Antibody side chains at a basic surface of a HicA family toxin

This site poses a mixed chemical problem: arginine and lysine side chains lie beside a glutamate, exposed backbone groups and a patch of valine and leucine. A binder has to cover the nonpolar surface without leaving the neighboring charges buried and unpaired. The target is an addiction module toxin of the HicA family from Cyanophyceae, and the binder is an antibody Fv.

Target sequence: MPKLPRISGSEAVKALGRMGFYLDRQTGSHAVLKKPLVNESEEPCGEVVCVVPLHRELKTGTLAGVLKQAQVNPEEFISNL

Starting design: VH: EVQLVQSGAEVKKPGASVKVSCKASGYTFTRYDIHWVRQAPGQGLEWIGGIVPYTGNTFYRRKFQGRVTMTADTSTSTVYMELSSLRSEDTAVYYCARIGRRRRWRFAYWGQGTLVTVSS VL: DVQVTQSPSSLSASVGDRVTITCRSSQSLLDSNGKSSLSWYLHKPGKAPQLLIYEASTRASGVPDRFSGSGSGTDFTLTISSLQPEDFATYYCQQQYLITTTFGQGTKVEIK

Predicted structure:
Amino acid sequence: MPKLPRISGSEAVKALGRMGFYLDRQTGSHAVLKKPLVNESEEPCGEVVCVVPLHRELKTGTLAGVLKQAQVNPEEFISNL
Amino acid sequence: EVQLVQSGAEVKKPGASVKVSCKASGYTFTRYDIHWVRQAPGQGLEWIGGIVPYTGNTFYRRKFQGRVTMTADTSTSTVYMELSSLRSEDTAVYYCARIGRRRRWRFAYWGQGTLVTVSS
Amino acid sequence: DVQVTQSPSSLSASVGDRVTITCRSSQSLLDSNGKSSLSWYLHKPGKAPQLLIYEASTRASGVPDRFSGSGSGTDFTLTISSLQPEDFATYYCQQQYLITTTFGQGTKVEIK
Repeated sequence: MPKLPRISGSEAVKALGRMGFYLDRQTGSHAVLKKPLVNESEEPCGEVVCVVPLHRELKTGTLAGVLKQAQVNPEEFISNL
Repeated sequence: EVQLVQSGAEVKKPGASVKVSCKASGYTFTRYDIHWVRQAPGQGLEWIGGIVPYTGNTFYRRKFQGRVTMTADTSTSTVYMELSSLRSEDTAVYYCARIGRRRRWRFAYWGQGTLVTVSS
Repeated sequence: DVQVTQSPSSLSASVGDRVTITCRSSQSLLDSNGKSSLSWYLHKPGKAPQLLIYEASTRASGVPDRFSGSGSGTDFTLTISSLQPEDFATYYCQQQYLITTTFGQGTKVEIK
């Protein structure tokens, strides 16, 4: 796990959007993001869901949890900031 | 000088697909995302989605999810937008536009537009 | 989804007039840095849109001083202090909220 920055929830959502997630809904102070998955035959095979707290600054542990839920590579996530 | 040059006008029948190209020059192609915006006759501007040329990752307005596909060819510095299952309401001028900064979606540079006409 | 509504839909004005166009967002566009993700564009038939204002109040490069933007959060204004012949066009606001963006329906500024 690379050293994660202290970023806002909004910034995290924006980076995940650049990685193929779309905003499914917002429930108060949380954004629910989804990314469709495809198998090697390019057929739909479910989706990944993650929930991002929309705080002005995410603790790095919270961001790490979001990235684990999103199943994204942390280094790739940082390159999308 | 940043330039975005789009392919020429297209005439399509309902149910067909169209693929519009957008060739970028004057900057490092992989550093900035390309978005697509359209305008139907008598209507305002409508955002469709965008693509990260570096990774090929795409993000689409939900309305277009499942009908639009964007791709990037880094060897030619060209982005493509394909819209399938065309309907008459898809008749519009389609613009590609580059953002000014990756996370702030302000469209400082635009292609010249491509008229796509969908008619029976 | 975040909606933006422009007002008015159209207006008639003379060269030299002060023109005010408003844009209202259904969600606050204010970010953690105190900036609002709202831009204004000018669009003439047969031409690509032109960015005028971004982050609510910052003038884009090469845009004349007569164009100014104001507002924060949900309510925003584009002001043209003294309308010139080349300013007859349709104006759009554009919001970004998280990973979605939408344009207002447009305001057509016509010669009186």

All structures and binding outcomes here are computed predictions, with no assay behind them. Numbering runs sequentially along each chain instead of following an antibody scheme. Each round makes one or two swaps in the parent, meaning the best design so far, and is judged against it.

In the starting model, heavy-chain Asp33 forms a salt bridge with target Arg18, and heavy-chain CDR-H2 and CDR-H3 gather around the same arginine. Light-chain CDR-L3 covers the patch around target Val13 and Leu23.

1. Q: What follows from swapping heavy-chain Val52 to Asn and heavy-chain Arg102 to Leu? A: The modelled interaction gets weaker. In the parent, both residues lie against target Arg18, and Arg102, in CDR-H3, also hydrogen bonds to the backbone of target Ser79 and Leu81. Leucine's side chain cannot make those bonds, while asparagine brings polarity to a packing position in CDR-H2. The variant has no reliable pose, so either explanation is an inference.

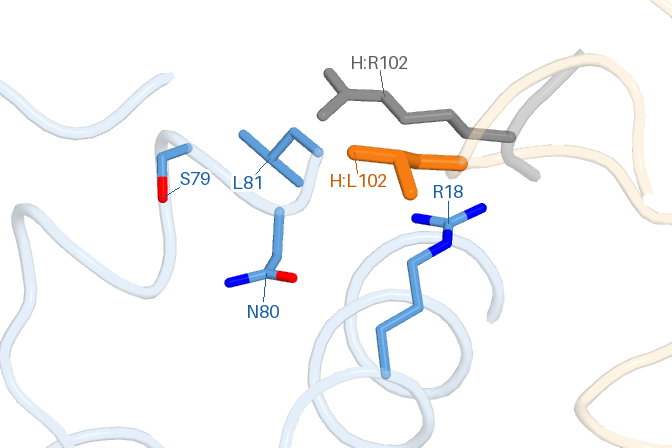
Heavy-chain Arg102 to Leu is shown near target Arg18, Ser79 and Leu81, with the old side chain gray, the new one orange and target residues blue. The close-ups each come from a single predicted structure, whose polar contacts are dashed; some don't hold up in repeat predictions, and the text doesn't count them.

2. Q: How does the design fare with heavy-chain Arg103 to Asn and heavy-chain Ala108 to Leu, both in CDR-H3? A: It is predicted to bind worse. Arg103 rests against target Lys14 and Leu81 in the parent, whereas Ala108 has no consistent contact. Asparagine may be too short, or leucine may disturb the loop, but the variant's placement is too uncertain to tell.

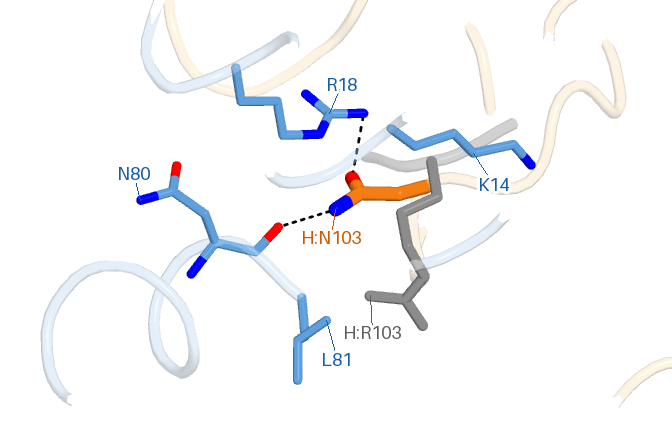
Heavy-chain Arg103 to Asn is shown with target Lys14, Arg18, Asn80 and Leu81.

3. Q: What about heavy-chain Asn57 to Lys with light-chain Ile99 to Met? A: The pair underperforms in silico. The parent's Asn57, in CDR-H2, hydrogen bonds to the backbone of target Arg18 and touches target Met19. Its Ile99, in CDR-L3, nestles among target Val13, Lys14, Gly17, Tyr22 and Leu23. Both replacements are longer and more flexible, and lysine adds positive charge near an arginine, but no dependable structure shows which matters.

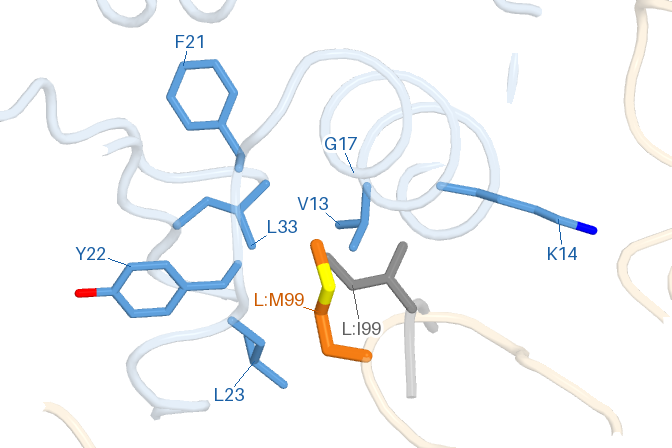
Light-chain Ile99 to Met is shown among target Val13, Lys14, Gly17, Tyr22 and Leu23.

4. Q: What does heavy-chain Arg102 to Val do alone? A: It is predicted to diminish binding. The swap removes a positive charge close to target Arg18, but also the long side chain that reaches the backbone of target Ser79 and Leu81. Although the new contacts cannot be trusted, the result suggests that arginine's bonding and packing outweigh the repulsion, in keeping with round 1.

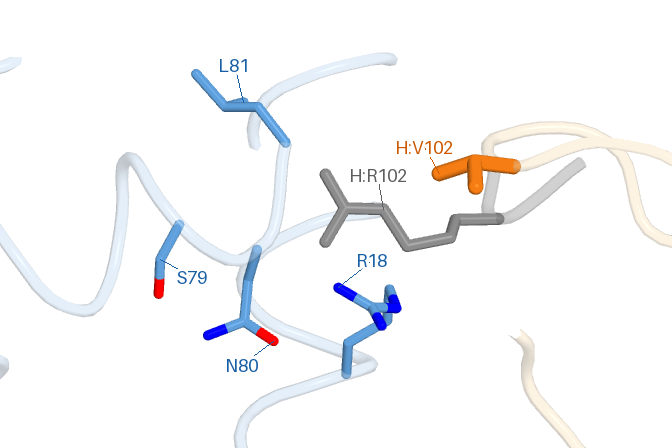
Heavy-chain Arg102 to Val is overlaid on the parent's pose near target Arg18, Ser79 and Leu81.

5. Q: How does heavy-chain Val52 to Leu combine with light-chain Ile99 to Gln? A: The modelled interface deteriorates, and no clear binding arrangement emerges. Leucine adds bulk where valine already meets target Arg18. Glutamine puts an amide where isoleucine covers target Val13 and Leu23, and burying an amide without partners is costly. Either swap could be responsible.

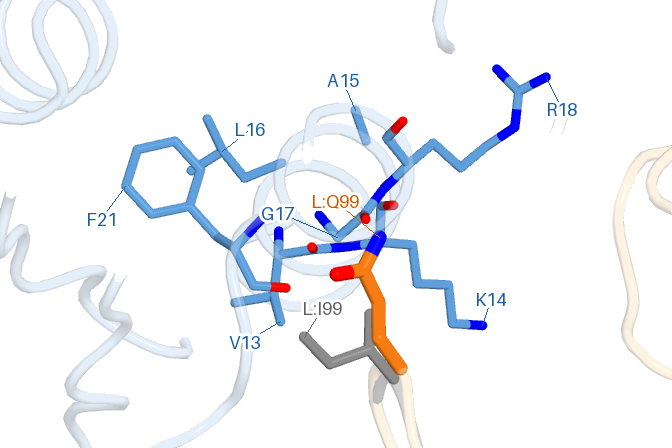
Light-chain Ile99 to Gln is overlaid on the parent's pose beside target Val13, Lys14 and Gly17.

6. Q: What comes of heavy-chain Phe59 to Trp with light-chain Tyr97 to Asn? A: This variant is predicted to bind worse. In the parent, Phe59 of CDR-H2 only grazes target Gly17 and Arg18, while Tyr97 of CDR-L3 lies against target Gln26 and hydrogen bonds to it. Tryptophan might crowd the target helix and asparagine might fall short of the glutamine, though the new geometry is unresolved.

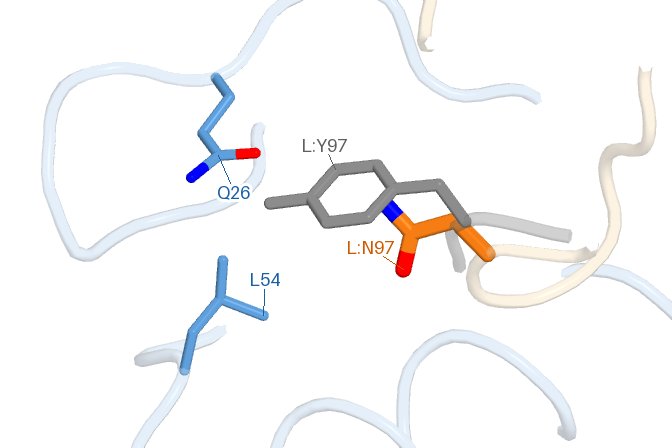
Light-chain Tyr97 to Asn is placed on the parent's pose with target Gln26 and Leu54.

7. Q: What is the effect of heavy-chain Asn57 to Tyr? A: The modelled interaction weakens, leaving no trustworthy pose. A large ring replaces the compact amide that bonds to the backbone of target Arg18. As a lone swap, this implicates position 57 directly, and suggests that a short polar side chain suits so close an approach to the target backbone.

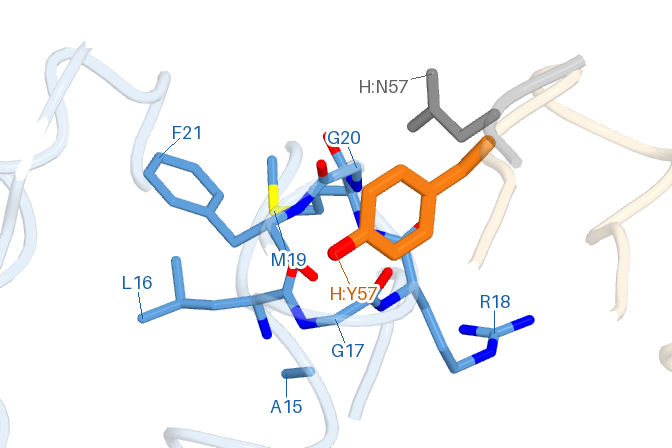
Heavy-chain Asn57 to Tyr is overlaid on the parent's pose near target Arg18, Met19 and Gly20.

8. Q: Where do heavy-chain Asn57 to Gln and light-chain Leu98 to Trp leave the design? A: It underperforms the parent in silico. Glutamine keeps the amide but extends it, perhaps spoiling the bond to the backbone of target Arg18. Tryptophan replaces a CDR-L3 leucine that fits among target Ser10, Val13, Leu23 and Leu54. The variant cannot be placed reliably, and this round does not separate the two effects.

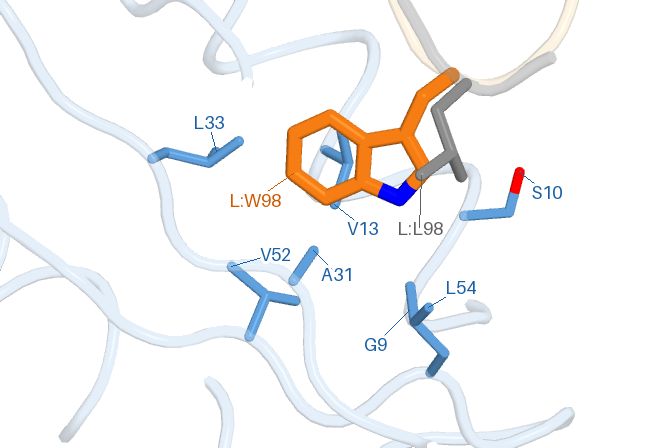
Light-chain Leu98 to Trp is placed on the parent's pose among target Ser10, Val13, Leu33 and Leu54.

9. Q: What happens with light-chain Tyr97 to Gln and light-chain Leu98 to Trp? A: Together they are predicted to diminish binding. One removes the ring that meets target Gln26, and the other enlarges the side chain facing target Val13 and Leu54. Altering these neighbors may change how CDR-L3 sits, but the model settles on no firm arrangement.

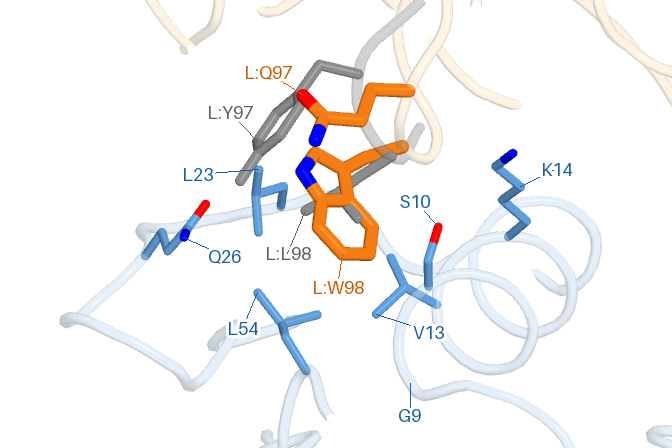
Light-chain Tyr97 to Gln and Leu98 to Trp are overlaid on the parent's pose near target Val13, Leu23, Gln26 and Leu54.

10. Q: How does light-chain Ile99 to Thr compare with the parent? A: The modelled interface deteriorates. Threonine keeps isoleucine's branching but is smaller and carries a hydroxyl. Its contacts are uncertain, but it plausibly offers too little nonpolar surface to target Val13, Tyr22 and Leu23.

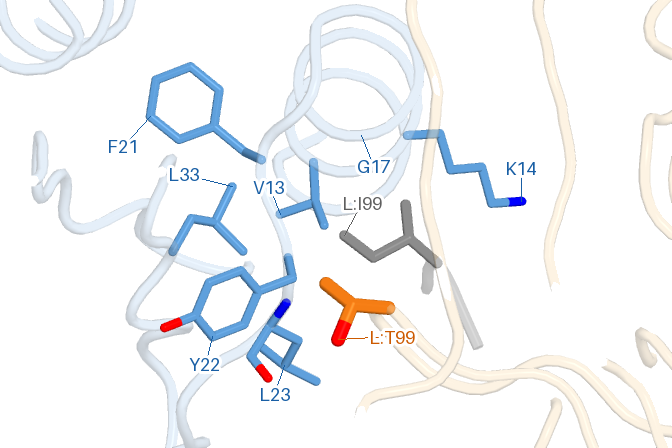
Light-chain Ile99 to Thr is placed on the parent's pose beside target Val13, Gly17, Tyr22 and Leu23.

11. Q: What does heavy-chain Phe59 to Glu change? A: The design is predicted to bind worse, with no well-defined pose. An acid near target Arg18 could in principle form a salt bridge, but a carboxylate needs good geometry to repay the loss of its surrounding water. The phenyl ring, despite its light contact with target Gly17 and Arg18, may shield the interface or support nearby loops.

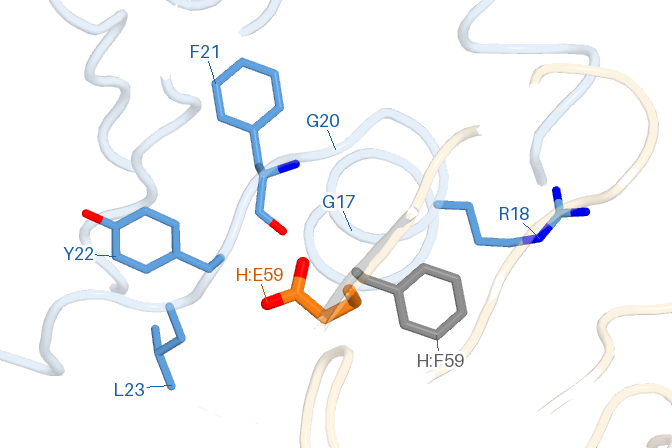
Heavy-chain Phe59 to Glu is overlaid on the parent's pose near target Gly17, Arg18 and Gly20.

12. Q: How does light-chain Leu98 to Trp fare by itself? A: It underperforms in silico. This swap could therefore account for rounds 8 and 9, although that does not clear its partners there. With no dependable structure, the likely reading is that an indole is too bulky for the space among target Ser10, Val13, Leu23 and Leu54. The starting design is still the parent.

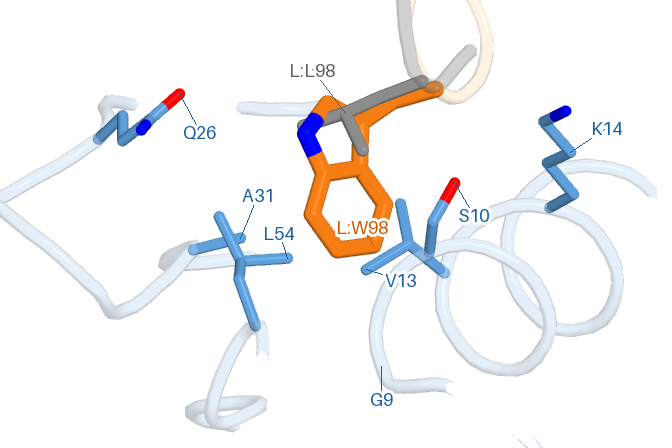
Light-chain Leu98 to Trp is placed on the parent's pose with target Ser10, Val13, Gln26 and Leu54.

13. Q: What results from heavy-chain Tyr54 to Arg with light-chain Ile99 to Leu? A: The modelled interaction gets much stronger, and both swaps are carried forward. Tyr54, in CDR-H2, has no steady contact, and the arginine only brushes target Asn80. Leu99 keeps isoleucine's contacts with target Val13, Gly17 and Tyr22, though not with Lys14 and Leu23. Elsewhere, heavy-chain Phe59 settles against target Gly17 and light-chain Leu30 against target Arg56, while heavy-chain Asn57 leaves target Met19 and light-chain Asp31 nears the like charge of target Glu11. The interface may be reseating as a whole, but these contacts do not explain so large a gain, and neither swap can be credited alone.

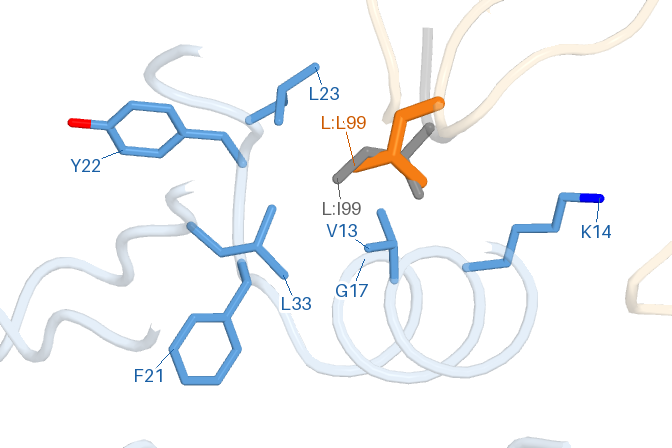
Light-chain Ile99 to Leu is shown among target Val13, Lys14, Gly17, Tyr22 and Leu23.

14. Q: What is the outcome of heavy-chain Thr55 to Gly? A: The variant is predicted to bind better and becomes the parent. Threonine makes only glancing contact with target Arg18, and glycine makes no steady contact, so no new interaction explains the result. The CDR-H2 loop may prefer a backbone shape that branched threonine resists.

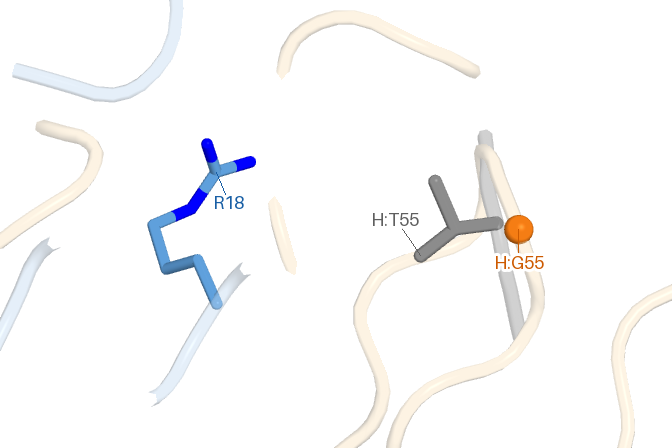
Heavy-chain Thr55 to Gly is shown beside target Arg18.

15. Q: How does the design respond to heavy-chain Val52 to Ala? A: The modelled interface improves, and the swap is kept. Alanine still touches target Arg18, which now also lies against heavy-chain Asp33 and hydrogen bonds to the backbone of heavy-chain Arg102. Heavy-chain Arg54 gains a salt bridge with target Glu76, while heavy-chain Arg102 and Arg103 lose their packing against target Arg18 and Lys14, respectively. A smaller side chain seems to let target Arg18 settle between the loops, which would also fit the results with the larger asparagine and leucine in rounds 1 and 5.

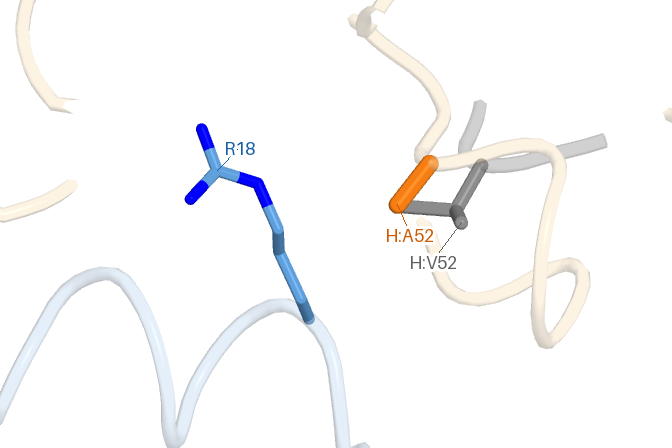
Heavy-chain Val52 to Ala is shown next to target Arg18.

16. Q: What follows from heavy-chain Gly55 to Asn with light-chain Gln96 to Asp? A: The pair is predicted to boost binding and joins the parent. Asn55 adds a hydrogen bond to the backbone of target Arg18, and asparagine, like glycine, tolerates turn shapes that threonine disfavors. In CDR-L3, Gln96 hydrogen bonds to target Lys14, and Asp96 does so through its backbone, with a charge that may suit the lysine. Heavy-chain Arg54 trades target Glu76 for hydrogen bonds to target Ser79, heavy-chain Arg104 takes over from Arg103 in a salt bridge with target Glu11, and light-chain Tyr97 loses its bond to target Gln26. Each swap's share of the gain is unknown.

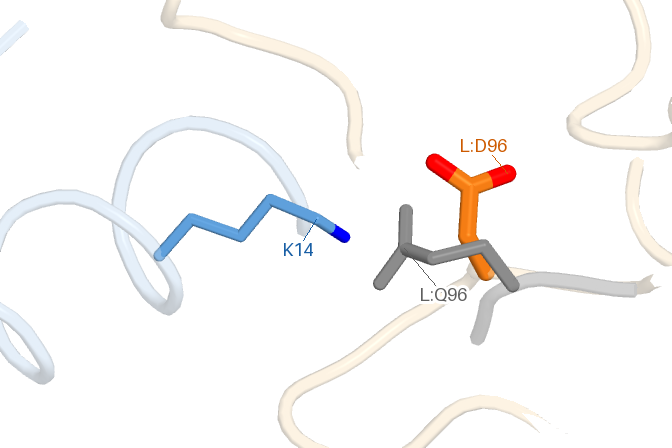
Light-chain Gln96 to Asp is shown with target Lys14.

17. Q: What about light-chain Asp31 to Gly with light-chain Leu99 to Ile? A: The modelled interaction gets far weaker, so the parent stays. Asp31, in CDR-L1, hydrogen bonds to target Ser8, whereas glycine merely skims target Arg56. Leu99 by now touches target Val13, Lys14, Gly17, Tyr22 and Leu23, and isoleucine keeps all but Gly17. Packing is also lost between heavy-chain Asp33 and target Arg18, and between heavy-chain Asn57 and target Gly20. A preference for leucine's shape would agree with round 13, but neither round isolates it.

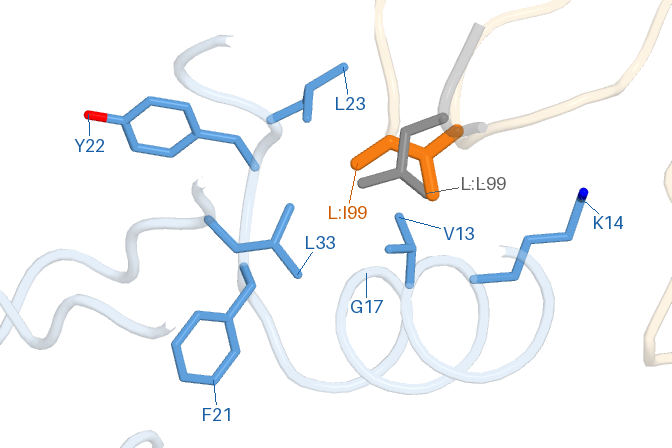
Light-chain Leu99 to Ile is shown among target Val13, Lys14, Gly17, Tyr22 and Leu23.

18. Q: What do heavy-chain Arg104 to Leu and light-chain Asp31 to Leu do together? A: The design is predicted to bind far worse, and neither swap is kept. Arg104, in CDR-H3, lies along target Glu11 and forms a salt bridge with it, while leucine there hardly reaches target Lys14. Leu31 exchanges the bond to target Ser8 for faint contacts with target Ser8, Ser10 and Arg56. Heavy-chain Arg102 also loses its bond to the backbone of target Leu81, and light-chain Leu30 and Leu98 lose packing against target Arg56 and Ser10, respectively. This polar edge appears to need polar partners, though either swap could dominate the loss.

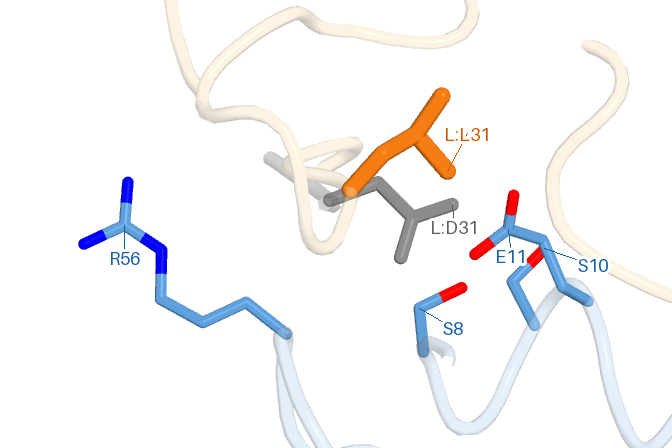
Light-chain Asp31 to Leu is shown near target Ser8, Ser10, Glu11 and Arg56.

The best design overall comes from round 16 and is predicted to bind far better than the start. It carries heavy-chain Val52 to Ala, Tyr54 to Arg and Thr55 to Asn, along with light-chain Gln96 to Asp and Ile99 to Leu. Its interface is modelled with confidence.

Final design: VH: EVQLVQSGAEVKKPGASVKVSCKASGYTFTRYDIHWVRQAPGQGLEWIGGIAPRNGNTFYRRKFQGRVTMTADTSTSTVYMELSSLRSEDTAVYYCARIGRRRRWRFAYWGQGTLVTVSS VL: DVQVTQSPSSLSASVGDRVTITCRSSQSLLDSNGKSSLSWYLHKPGKAPQLLIYEASTRASGVPDRFSGSGSGTDFTLTISSLQPEDFATYYCQQDYLLTTTFGQGTKVEIK

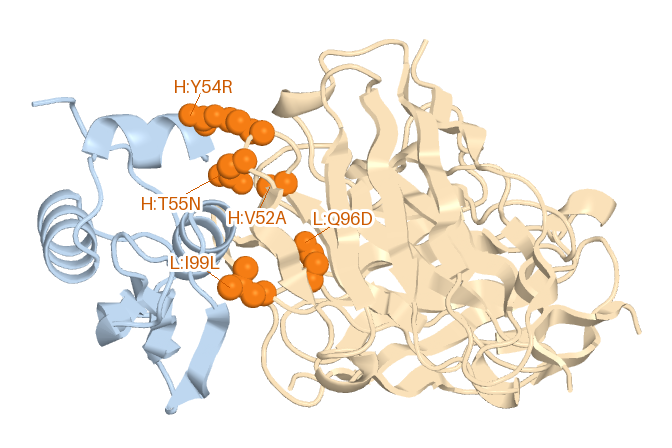
The whole final complex is shown with the target pale blue, the binder pale orange and the side chains that differ from the start as orange spheres.

Around target Arg18, the predictions favor an acid at heavy-chain 33, a small side chain at heavy-chain 52 and a phenyl ring at heavy-chain 59. Short amides at heavy-chain 55 and 57 reach that arginine's backbone, while arginines at heavy-chain 54 and 102 hydrogen bond to the target's C-terminal end. On the patch around target Val13 and Leu23, the favored design has leucines at light-chain 98 and 99. At the polar edge, it pairs heavy-chain Arg104 with target Glu11, light-chain Asp31 with target Ser8, and the CDR-L3 backbone with target Lys14.

Single swaps argue against valine at heavy-chain 52 or 102, threonine at heavy-chain 55, tyrosine at heavy-chain 57, glutamate at heavy-chain 59, tryptophan at light-chain 98 and threonine at light-chain 99. Paired swaps warn, less specifically, against stripping charged residues from the polar edge. Overall, the predictions favor side chains matched in size and hydrogen bonding to their immediate neighbors over ones chosen simply to offset the target's positive charge.